# Reshaping a nanobody against regulatory protein MunI

The target is regulatory protein MunI from Candidatus Roizmanbacteria, possibly just one domain of it. Its site is a largely nonpolar helical surface bordered by loops.

Target sequence: MKYKHTYGRLGKEISRIRKAKDISQDNLAVNCNIDRSYLSEIEEGKANPSLKILCNIADGLNIQISQLFINI

Starting nanobody: QVQLVETGGGLVQAGGSLRLSCVASGGTDGIFIMGWFRQAPGKERDFVAGIIISSGRTYYQDSVKGRFTISRDNAKNTVYLQMNSLKPEDTAVYYCKAIVVDEERGGGVYEVWGRGTLVTVSS

The predicted pose of the binder on its target:
Amino acid sequence: MKYKHTYGRLGKEISRIRKAKDISQDNLAVNCNIDRSYLSEIEEGKANPSLKILCNIADGLNIQISQLFINI
Amino acid sequence: QVQLVETGGGLVQAGGSLRLSCVASGGTDGIFIMGWFRQAPGKERDFVAGIIISSGRTYYQDSVKGRFTISRDNAKNTVYLQMNSLKPEDTAVYYCKAIVVDEERGGGVYEVWGRGTLVTVSS
């Protein structure tokens, strides 16, 4: 099914944007009210975060949620 | 399961226009974003335009801004791509994509792709 590819590409894009903005996983995780280990799993494509969590991540990165889906 | 069907592709002269349609079916309540991507021969699939279904907010690749317009008809579960001032560089297979929220799987998201519709722009 297509879900694993979606979360793999989604996690890589989150990591790319976070690093490009020089935001640590610790800081992003705190702003999103999630564990850093969970954010790490999200970035590695090992987690299936809800849309609400994805929206919170986009807010923490100061981007529109749609930007997470443009490159994937 | 959500399914997407694109129509409206064809052959058109440079400077011309085409309107693509993407009809969604099968559990469409969870669709969050719909959009268009395209793949030219020998190139990777590239983003064209997207729309957030609930708000109607739209997003465009810079190279199509001002020439292409994405719109929606929620009653028909359909998204349109109006393509004006077409150039040979717009020649590609155009794919509809949906991002769907899976309420029964904790609100996670997944993507669905259509089969594509060929647009050929001749000089």
């Amino acid at each position: 099914m297509k879900y694993k590819h979606t979360y793999g590409r989604l996690g890589k894009e989150i990591s790319r944007i976070r690093k490009a903005k020089d935001i640590s996983q610790d800081n992003l995780a705190v702003n999103c009210n999630i564990d850093r280990s969970y954010l790490s799993e999200i970035e590695e494509g090992k987690a299936n975060p809800s849309l609400k969590i994805l929206c919170n991540i986009a807010d923490g990165l100061n981007i529109q949620i749609s930007q997470l889906f443009i490159n994937i | 399961q959500v399914q997407l069907v694109e129509t409206g592709g064809g052959l058109v002269q440079a400077g011309g226009s085409l309107r693509l349609s993407c009809v969604a079916s099968g559990g469409t309540d969870g669709i969050f974003i719909m959009g268009w991507f395209r793949q030219a021969p020998g190139k990777e699939r590239d983003f064209v335009a997207g729309i957030i279904i609930s708000s109607g907010r739209t997003y465009y690749q810079d190279s199509v801004k001002g020439r292409f317009t994405i719109s929606r008809d929620n009653a028909k579960n359909t998204v349109y791509l109006q393509m004006n001032s077409l150039k040979p560089e717009d020649t590609a297979v155009y794919y509809c994509k949906a991002i769907v929220v899976d309420e029964e799987r904790g609100g996670g998201v997944y993507e669905v792709w259509g089969r594509g519709t060929l647009v050929t722009v001749s000089s």

Every structure and effect below comes from computational prediction of the interface, not from measurement. Numbering runs sequentially along each chain, without an antibody scheme.

The nanobody's CDR3 loop lies across target Tyr7, Leu51, Leu54 and Phe69, with CDR1 and CDR2 alongside. Its framework residues Phe37 and Phe47 cover target Ile70. All swaps are in the nanobody, and each step is compared with the working design, the best so far.

## Step 1: p.Gly106Arg and p.Gly107Thr

In CDR3, Gly106 grazes target Ser50, and Gly107 shares a backbone hydrogen bond with target Leu51. Predicted binding is reduced, and no reliable pose emerges. The loop may need glycine's small size or flexibility here.

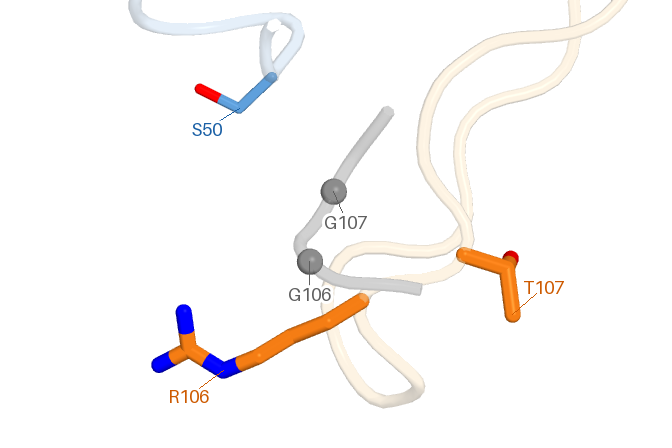
p.Gly106Arg and p.Gly107Thr overlaid on the earlier pose near Ser50, with old side chains gray, new ones orange and target residues blue. Each close-up shows one of several predicted models, with close polar atoms joined by dashes; the text follows the consensus of the predictions, so the two can differ.

## Step 2: p.Asp102Gly and p.Val109Ser

Asp102 in CDR3 brushes target Tyr3. Val109 packs against target Tyr7, Leu51, Leu54 and Phe69, and its backbone hydrogen-bonds to Tyr7. The pair is predicted to impair binding, leaving the pose uncertain. Small, polar serine probably suits this greasy patch poorly.

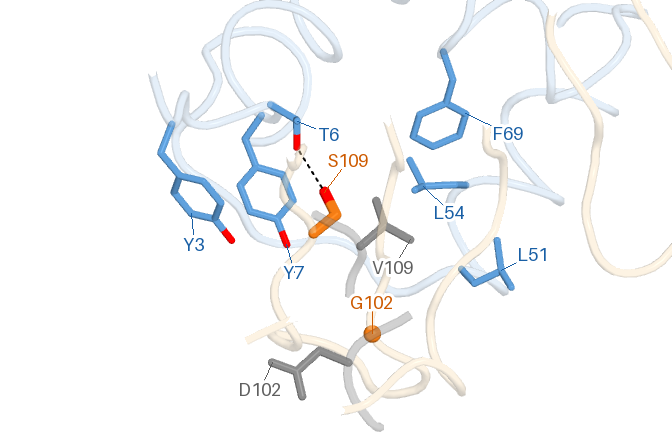
p.Asp102Gly and p.Val109Ser with target Tyr3, Tyr7, Leu51, Leu54 and Phe69.

## Step 3: p.Phe32Tyr and p.Tyr59Val

Phe32 in CDR1 rests on target Leu51 and Ile65. Tyr59 in CDR2 lies against target Gln64 and Ser66, hydrogen-bonding to the former. Predicted affinity falls, with no dependable pose. Either a hydroxyl among nonpolar neighbors or the loss of Tyr59's reach could be responsible.

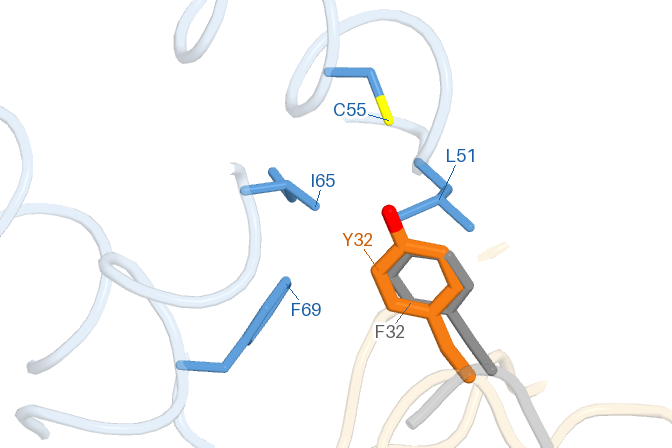
p.Phe32Tyr near target Leu51, Ile65 and Phe69.

## Step 4: p.Phe32Asn and p.Gly106Ser

Phe32 covers target Leu51 and Ile65, while Gly106 skims target Ser50. Predicted binding is weaker and the placement unresolved. Asparagine likely cannot replace the ring's nonpolar surface, though the serine may also contribute.

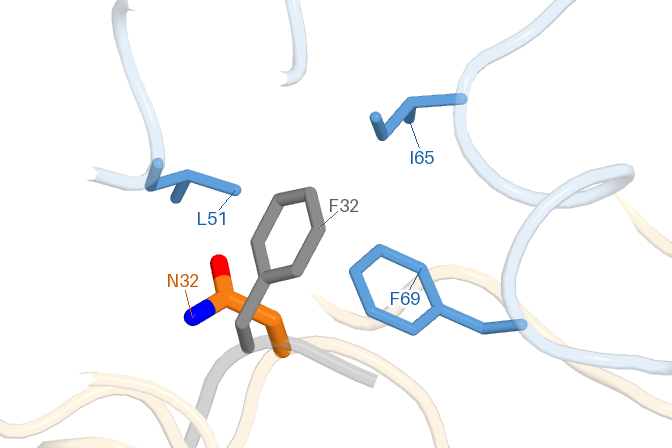
p.Phe32Asn near target Leu51, Ile65 and Phe69.

## Step 5: p.Asp102Leu and p.Val109Ser

Asp102 sits at the edge of target Tyr3, and Val109 on the nonpolar patch. Predicted binding is reduced, again without a reliable pose. Ser109 is shared with step 2, making it the likelier cause, although both steps also remove Asp102.

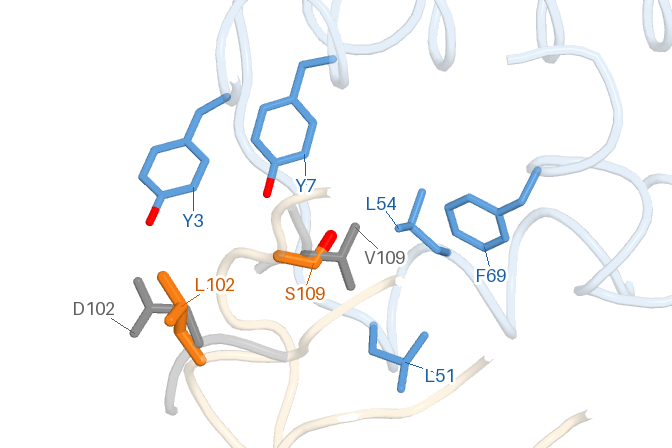
p.Asp102Leu and p.Val109Ser overlaid on the earlier pose near target Tyr3, Tyr7 and Leu54.

## Step 6: p.Val109Ile and p.Tyr110Leu

Val109 occupies the patch, and neighboring Tyr110 leans on target Tyr3. Predicted binding is essentially unchanged, so the working design stays. Ile109 keeps valine's contacts except target Leu54, Leu110 touches target Tyr3 and His5, and the nanobody's Phe32 loses target Leu51. Both positions seem to tolerate these nonpolar substitutes.

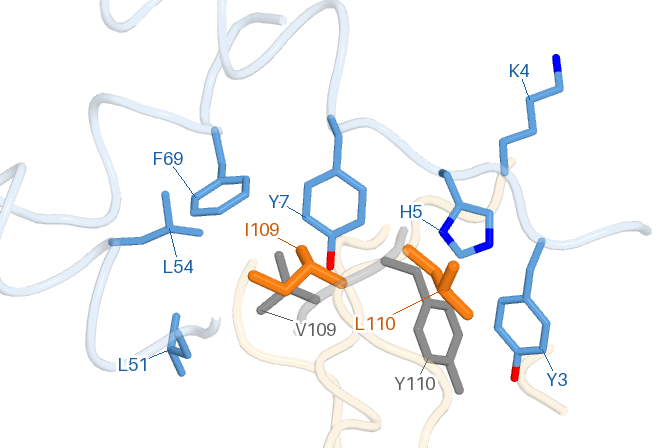
p.Val109Ile and p.Tyr110Leu with target Tyr3, His5, Tyr7 and Phe69.

## Step 7: p.Asp29Ser, p.Phe32Tyr and p.Glu111Asp

Asp29 in CDR1 has no steady partner, Phe32 meets target Leu51 and Ile65, and Glu111 in CDR3 forms a salt bridge with target Arg9. Predicted affinity falls, and the pose is doubtful. Tyr32 is a suspect, as in step 3, but the shorter Asp111 may also miss the arginine.

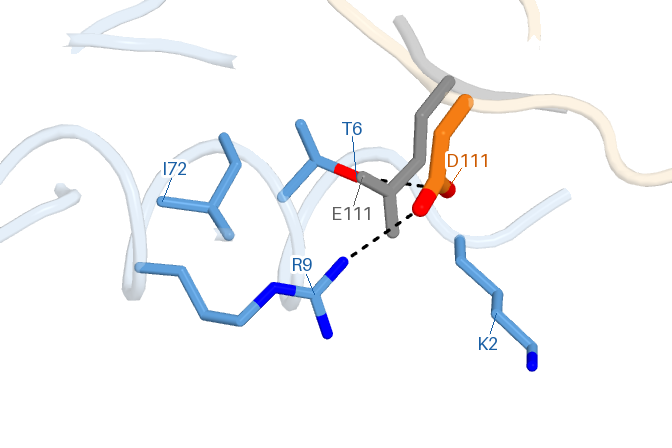
p.Glu111Asp near target Thr6, Arg9 and Ile72.

## Step 8: p.Gly108Gln and p.Val109Leu

Gly108 in CDR3 only skims target Tyr7, Pro49 and Ser50, beside Val109 on the patch. Predicted binding is much stronger, and this becomes the working design.

Gln108 packs against target Tyr3 and Asn48. Leu109 keeps the backbone bond and packs on target Leu54 and Phe69. The nanobody's Glu111 gains a hydrogen bond to target Thr6, while its Lys97, Ile99 and Val101 lose contacts. Glutamine plausibly fills space that glycine leaves empty, though neither swap is tested alone.

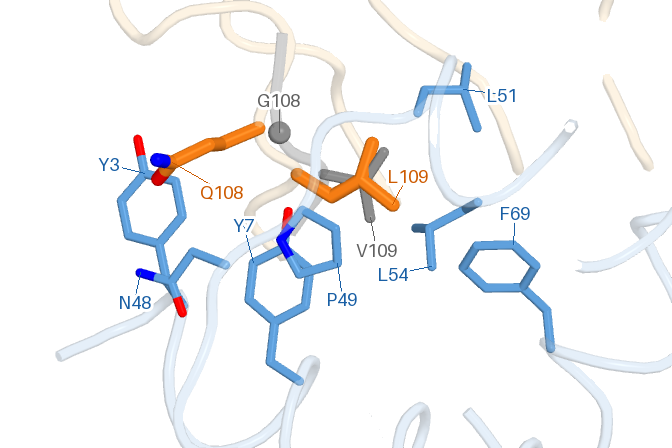
p.Gly108Gln and p.Val109Leu with target Tyr3, Asn48, Leu54 and Phe69.

## Step 9: p.Leu109Lys and p.Glu111Val

Leu109 contacts target Leu54 and Phe69, and Glu111 hydrogen-bonds to target Thr6. Predicted affinity falls sharply, with no trustworthy pose. Burying lysine's charge in the nonpolar patch is the likely cost.

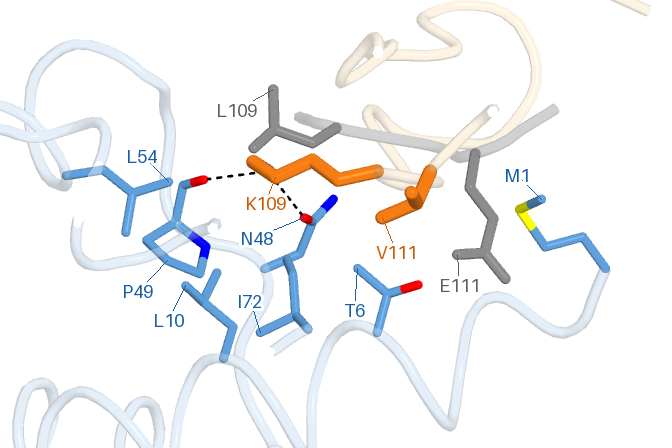
p.Leu109Lys and p.Glu111Val near target Thr6, Leu54 and Ile72.

## Step 10: p.Gln108Tyr, p.Leu109Asn and p.Tyr110Trp

Gln108 touches target Tyr3 and Asn48, Leu109 fills the patch, and Tyr110 meets target Lys2 and Tyr3. Predicted binding is greatly reduced and the pose unsettled. Another polar residue at 109 may explain this, as may crowding by two larger rings.

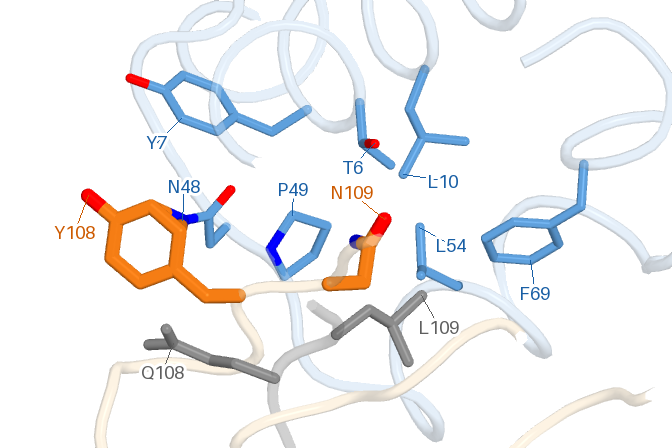
p.Gln108Tyr and p.Leu109Asn near target Tyr7, Asn48, Leu54 and Phe69.

## Step 11: p.Gln108Val and p.Glu111Leu

Gln108 lies against target Tyr3 and Asn48, and Glu111 bonds to target Thr6. Predicted binding is about the same, and neither swap is kept. Val108 packs on target Tyr3 and Tyr7. Leu111 packs on target Thr6 and Ile72, with a backbone hydrogen bond to Thr6. Position 111 apparently needs no charge.

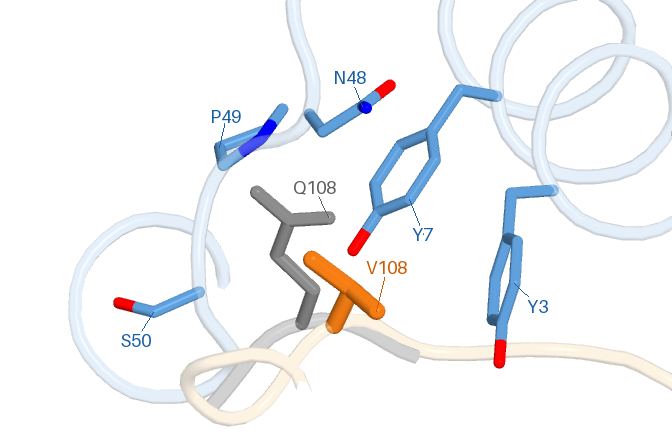
p.Gln108Val near target Tyr3, Tyr7 and Asn48.

## Step 12: p.Gln108Ser and p.Glu111Trp

Again Gln108 starts on target Tyr3 and Asn48, and Glu111 on target Thr6. These swaps are predicted to impair binding. Trp111 spreads over target Thr6, Tyr7, Phe69 and Ile72, but Ser108 only grazes its neighbors. Lost packing at 108 may outweigh what the large ring adds.

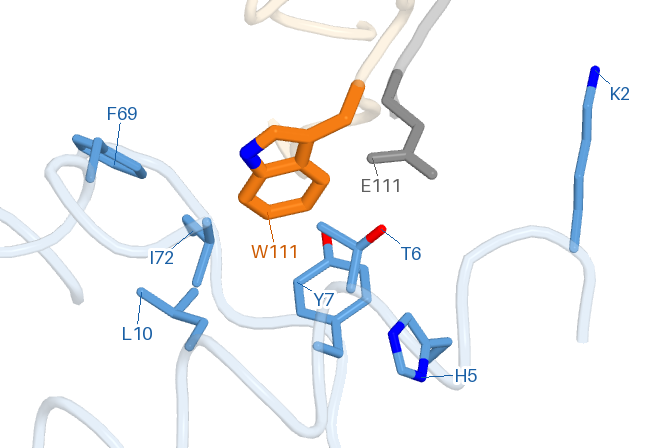
p.Glu111Trp with target Thr6, Tyr7, Phe69 and Ile72.

## Step 13: p.Ile33Phe, p.Asp102Asn and p.Tyr110Leu

Ile33 in CDR1 packs on target Phe69, Asp102 hydrogen-bonds to target Tyr3, and Tyr110 contacts target Lys2 and Tyr3. Predicted binding is far weaker, without a reliable pose. Since step 6 tolerates Leu110, suspicion falls on the bulk at 33 or the lost charge at 102.

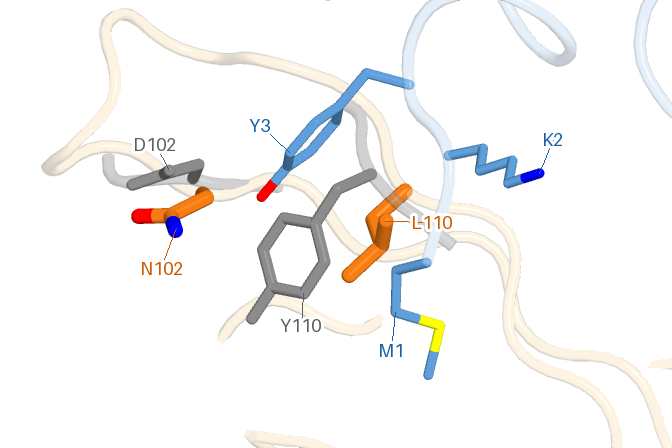
p.Asp102Asn and p.Tyr110Leu near target Met1, Lys2 and Tyr3.

## Step 14: p.Phe32Gly and p.Gly106Leu

Phe32 now covers target Leu51, Ile65 and Phe69, while Gly106 brushes target Ser50. Predicted affinity falls steeply, and the placement is uncertain. Removing the ring probably uncovers nonpolar surface, and leucine may constrain the loop.

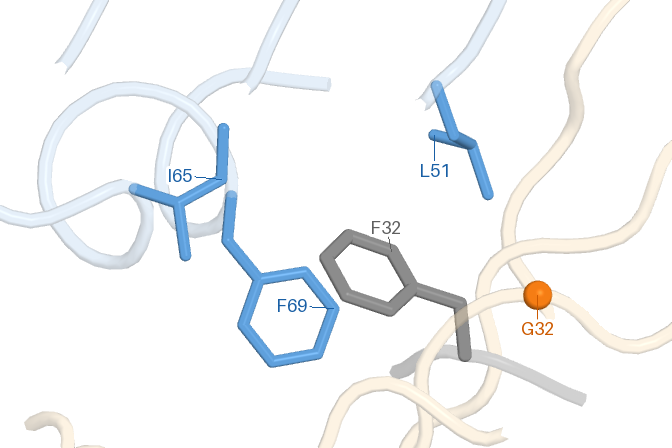
p.Phe32Gly near target Leu51, Ile65 and Phe69.

## Step 15: p.Arg105Glu, p.Leu109Val and p.Glu111Leu

Arg105 in CDR3 rests on target Tyr3, Leu109 on target Leu54 and Phe69, and Glu111 bonds to target Thr6. Predicted binding is greatly improved, and all three swaps enter the working design.

Glu105 hardly touches target Tyr3, Val109 packs on target Tyr7, Leu51 and Leu54, and Leu111 meets target Ile72. The nanobody's Lys97 gains a hydrogen bond to the backbone of target Phe69. Reversing the charge at 105 may suit the lysine-bearing target N-terminus, but no swap can be credited alone. Valine's return suggests that Leu109 is dispensable for the gain in step 8.

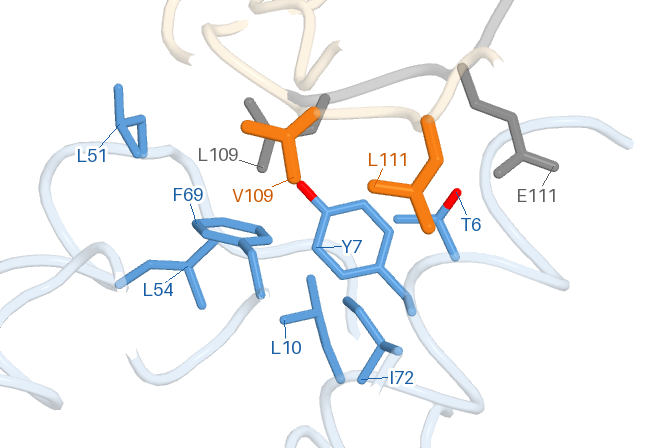
p.Leu109Val and p.Glu111Leu with target Tyr7, Leu51, Leu54 and Ile72.

## Step 16: p.Asp102Met and p.Gly106Lys

Asp102 packs against and hydrogen-bonds to target Tyr3, and Gly106 skims target Ser50. Predicted binding is much weaker. Met102 and Lys106 merely brush those partners, and the nanobody's Gln108 shifts its hydrogen bond to the backbone of target Asn48. Losing aspartate's bond and adding positive charge may both hurt.

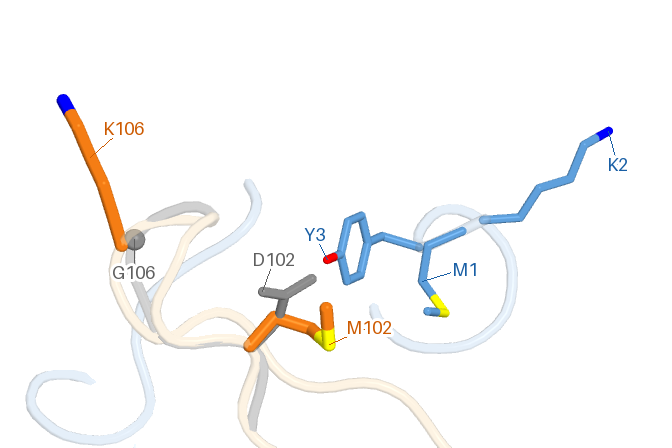
p.Asp102Met and p.Gly106Lys near target Met1, Lys2 and Tyr3.

## Step 17: p.Ser55Asp and p.Arg57Leu

In CDR2, Ser55 has no steady partner and Arg57 now only grazes target Gln64. The pair is predicted to improve binding and joins the working design.

Neither new residue makes steady contact, so local contacts do not explain the gain. Elsewhere, the nanobody's Asp102 gains a salt bridge to target Lys2, its Glu105 packs on that lysine, and its Val109 loses packing on target Tyr7. A more negative nanobody may suit this lysine-rich target.

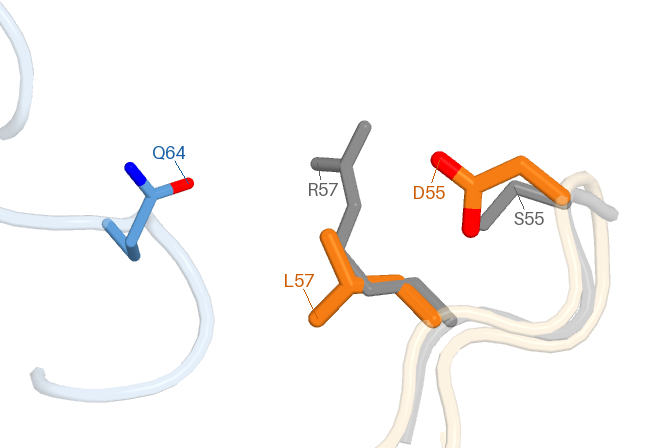
p.Ser55Asp and p.Arg57Leu near target Gln64.

## Step 18: p.Ile33Arg, p.Glu105Asp and p.Gly106Ser

Ile33 touches target Ser66 and Phe69, Glu105 forms a salt bridge with target Lys2, and Gly106 borders target Ser50. Predicted affinity falls markedly, with no dependable pose. Arginine may fit poorly at 33, aspartate may fall short of the lysine, or the loop may need its glycine.

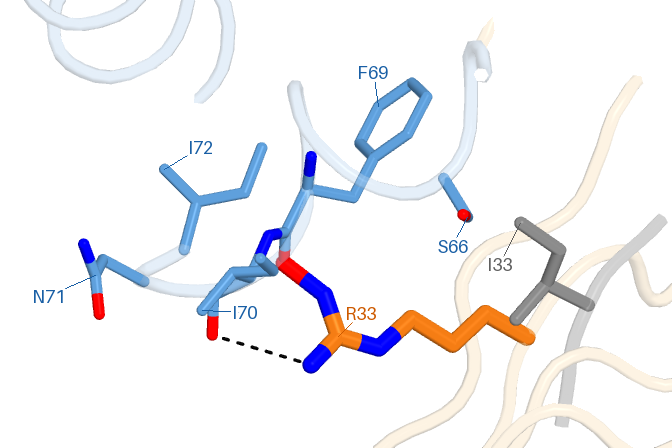
p.Ile33Arg near target Ser66, Phe69 and Ile70.

## Step 19: p.Tyr59Gln, p.Asp102Gly and p.Tyr110Phe

Tyr59 packs on target Ser66 and Ile70, Asp102 engages target Lys2 and Tyr3, and Tyr110 leans on the same Tyr3. Predicted binding is greatly reduced.

Gln59 still touches target Ile70 and hydrogen-bonds to Ser66, but Gly102 and Phe110 make no steady contact. The nanobody's Glu105 also loses target Lys2, and its Gly107 loses the bond to target Leu51. CDR3 seems to release the target's N-terminus, plausibly because Asp102 helps anchor it.

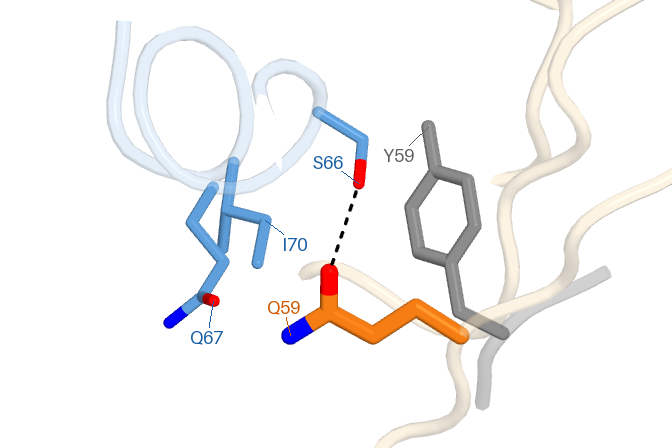
p.Tyr59Gln with target Ser66, Gln67 and Ile70.

## The final design

The best design comes from step 17 and carries p.Ser55Asp, p.Arg57Leu, p.Arg105Glu, p.Gly108Gln and p.Glu111Leu. Its predicted binding is far stronger than the starting nanobody's, and its interface is modelled with confidence.

Final nanobody: QVQLVETGGGLVQAGGSLRLSCVASGGTDGIFIMGWFRQAPGKERDFVAGIIISDGLTYYQDSVKGRFTISRDNAKNTVYLQMNSLKPEDTAVYYCKAIVVDEEEGGQVYLVWGRGTLVTVSS

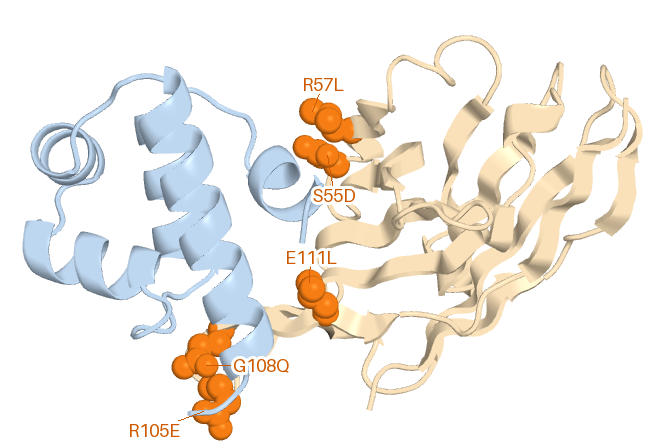
The final complex, with the target pale blue, the nanobody pale orange and changed side chains as orange spheres.

## What this target wants

The predictions favor nonpolar cover over target Leu51, Ile65, Phe69 and Ile70, supplied by the nanobody's Phe32, Ile33, Phe37, Phe47, Tyr59, Ile99 and Val109. Position 109 accepts valine, isoleucine or leucine, and leucine at 111 fits against target Thr6 and Ile72.

Toward the target's N-terminus, they favor acidic residues at nanobody positions 102 and 105 facing target Lys2, and glutamine at 108 reaching target Tyr3, Tyr7 and Asn48. Glycines at 106 and 107 appear worth keeping, as do the backbone bonds from 107 to target Leu51 and from 109 to target Tyr7.

They disfavor polar or charged side chains at 109 and replacement of the nanobody's Phe32, Ile33, Asp102 or Gly106. Because every step combines swaps, each single-position preference remains an inference.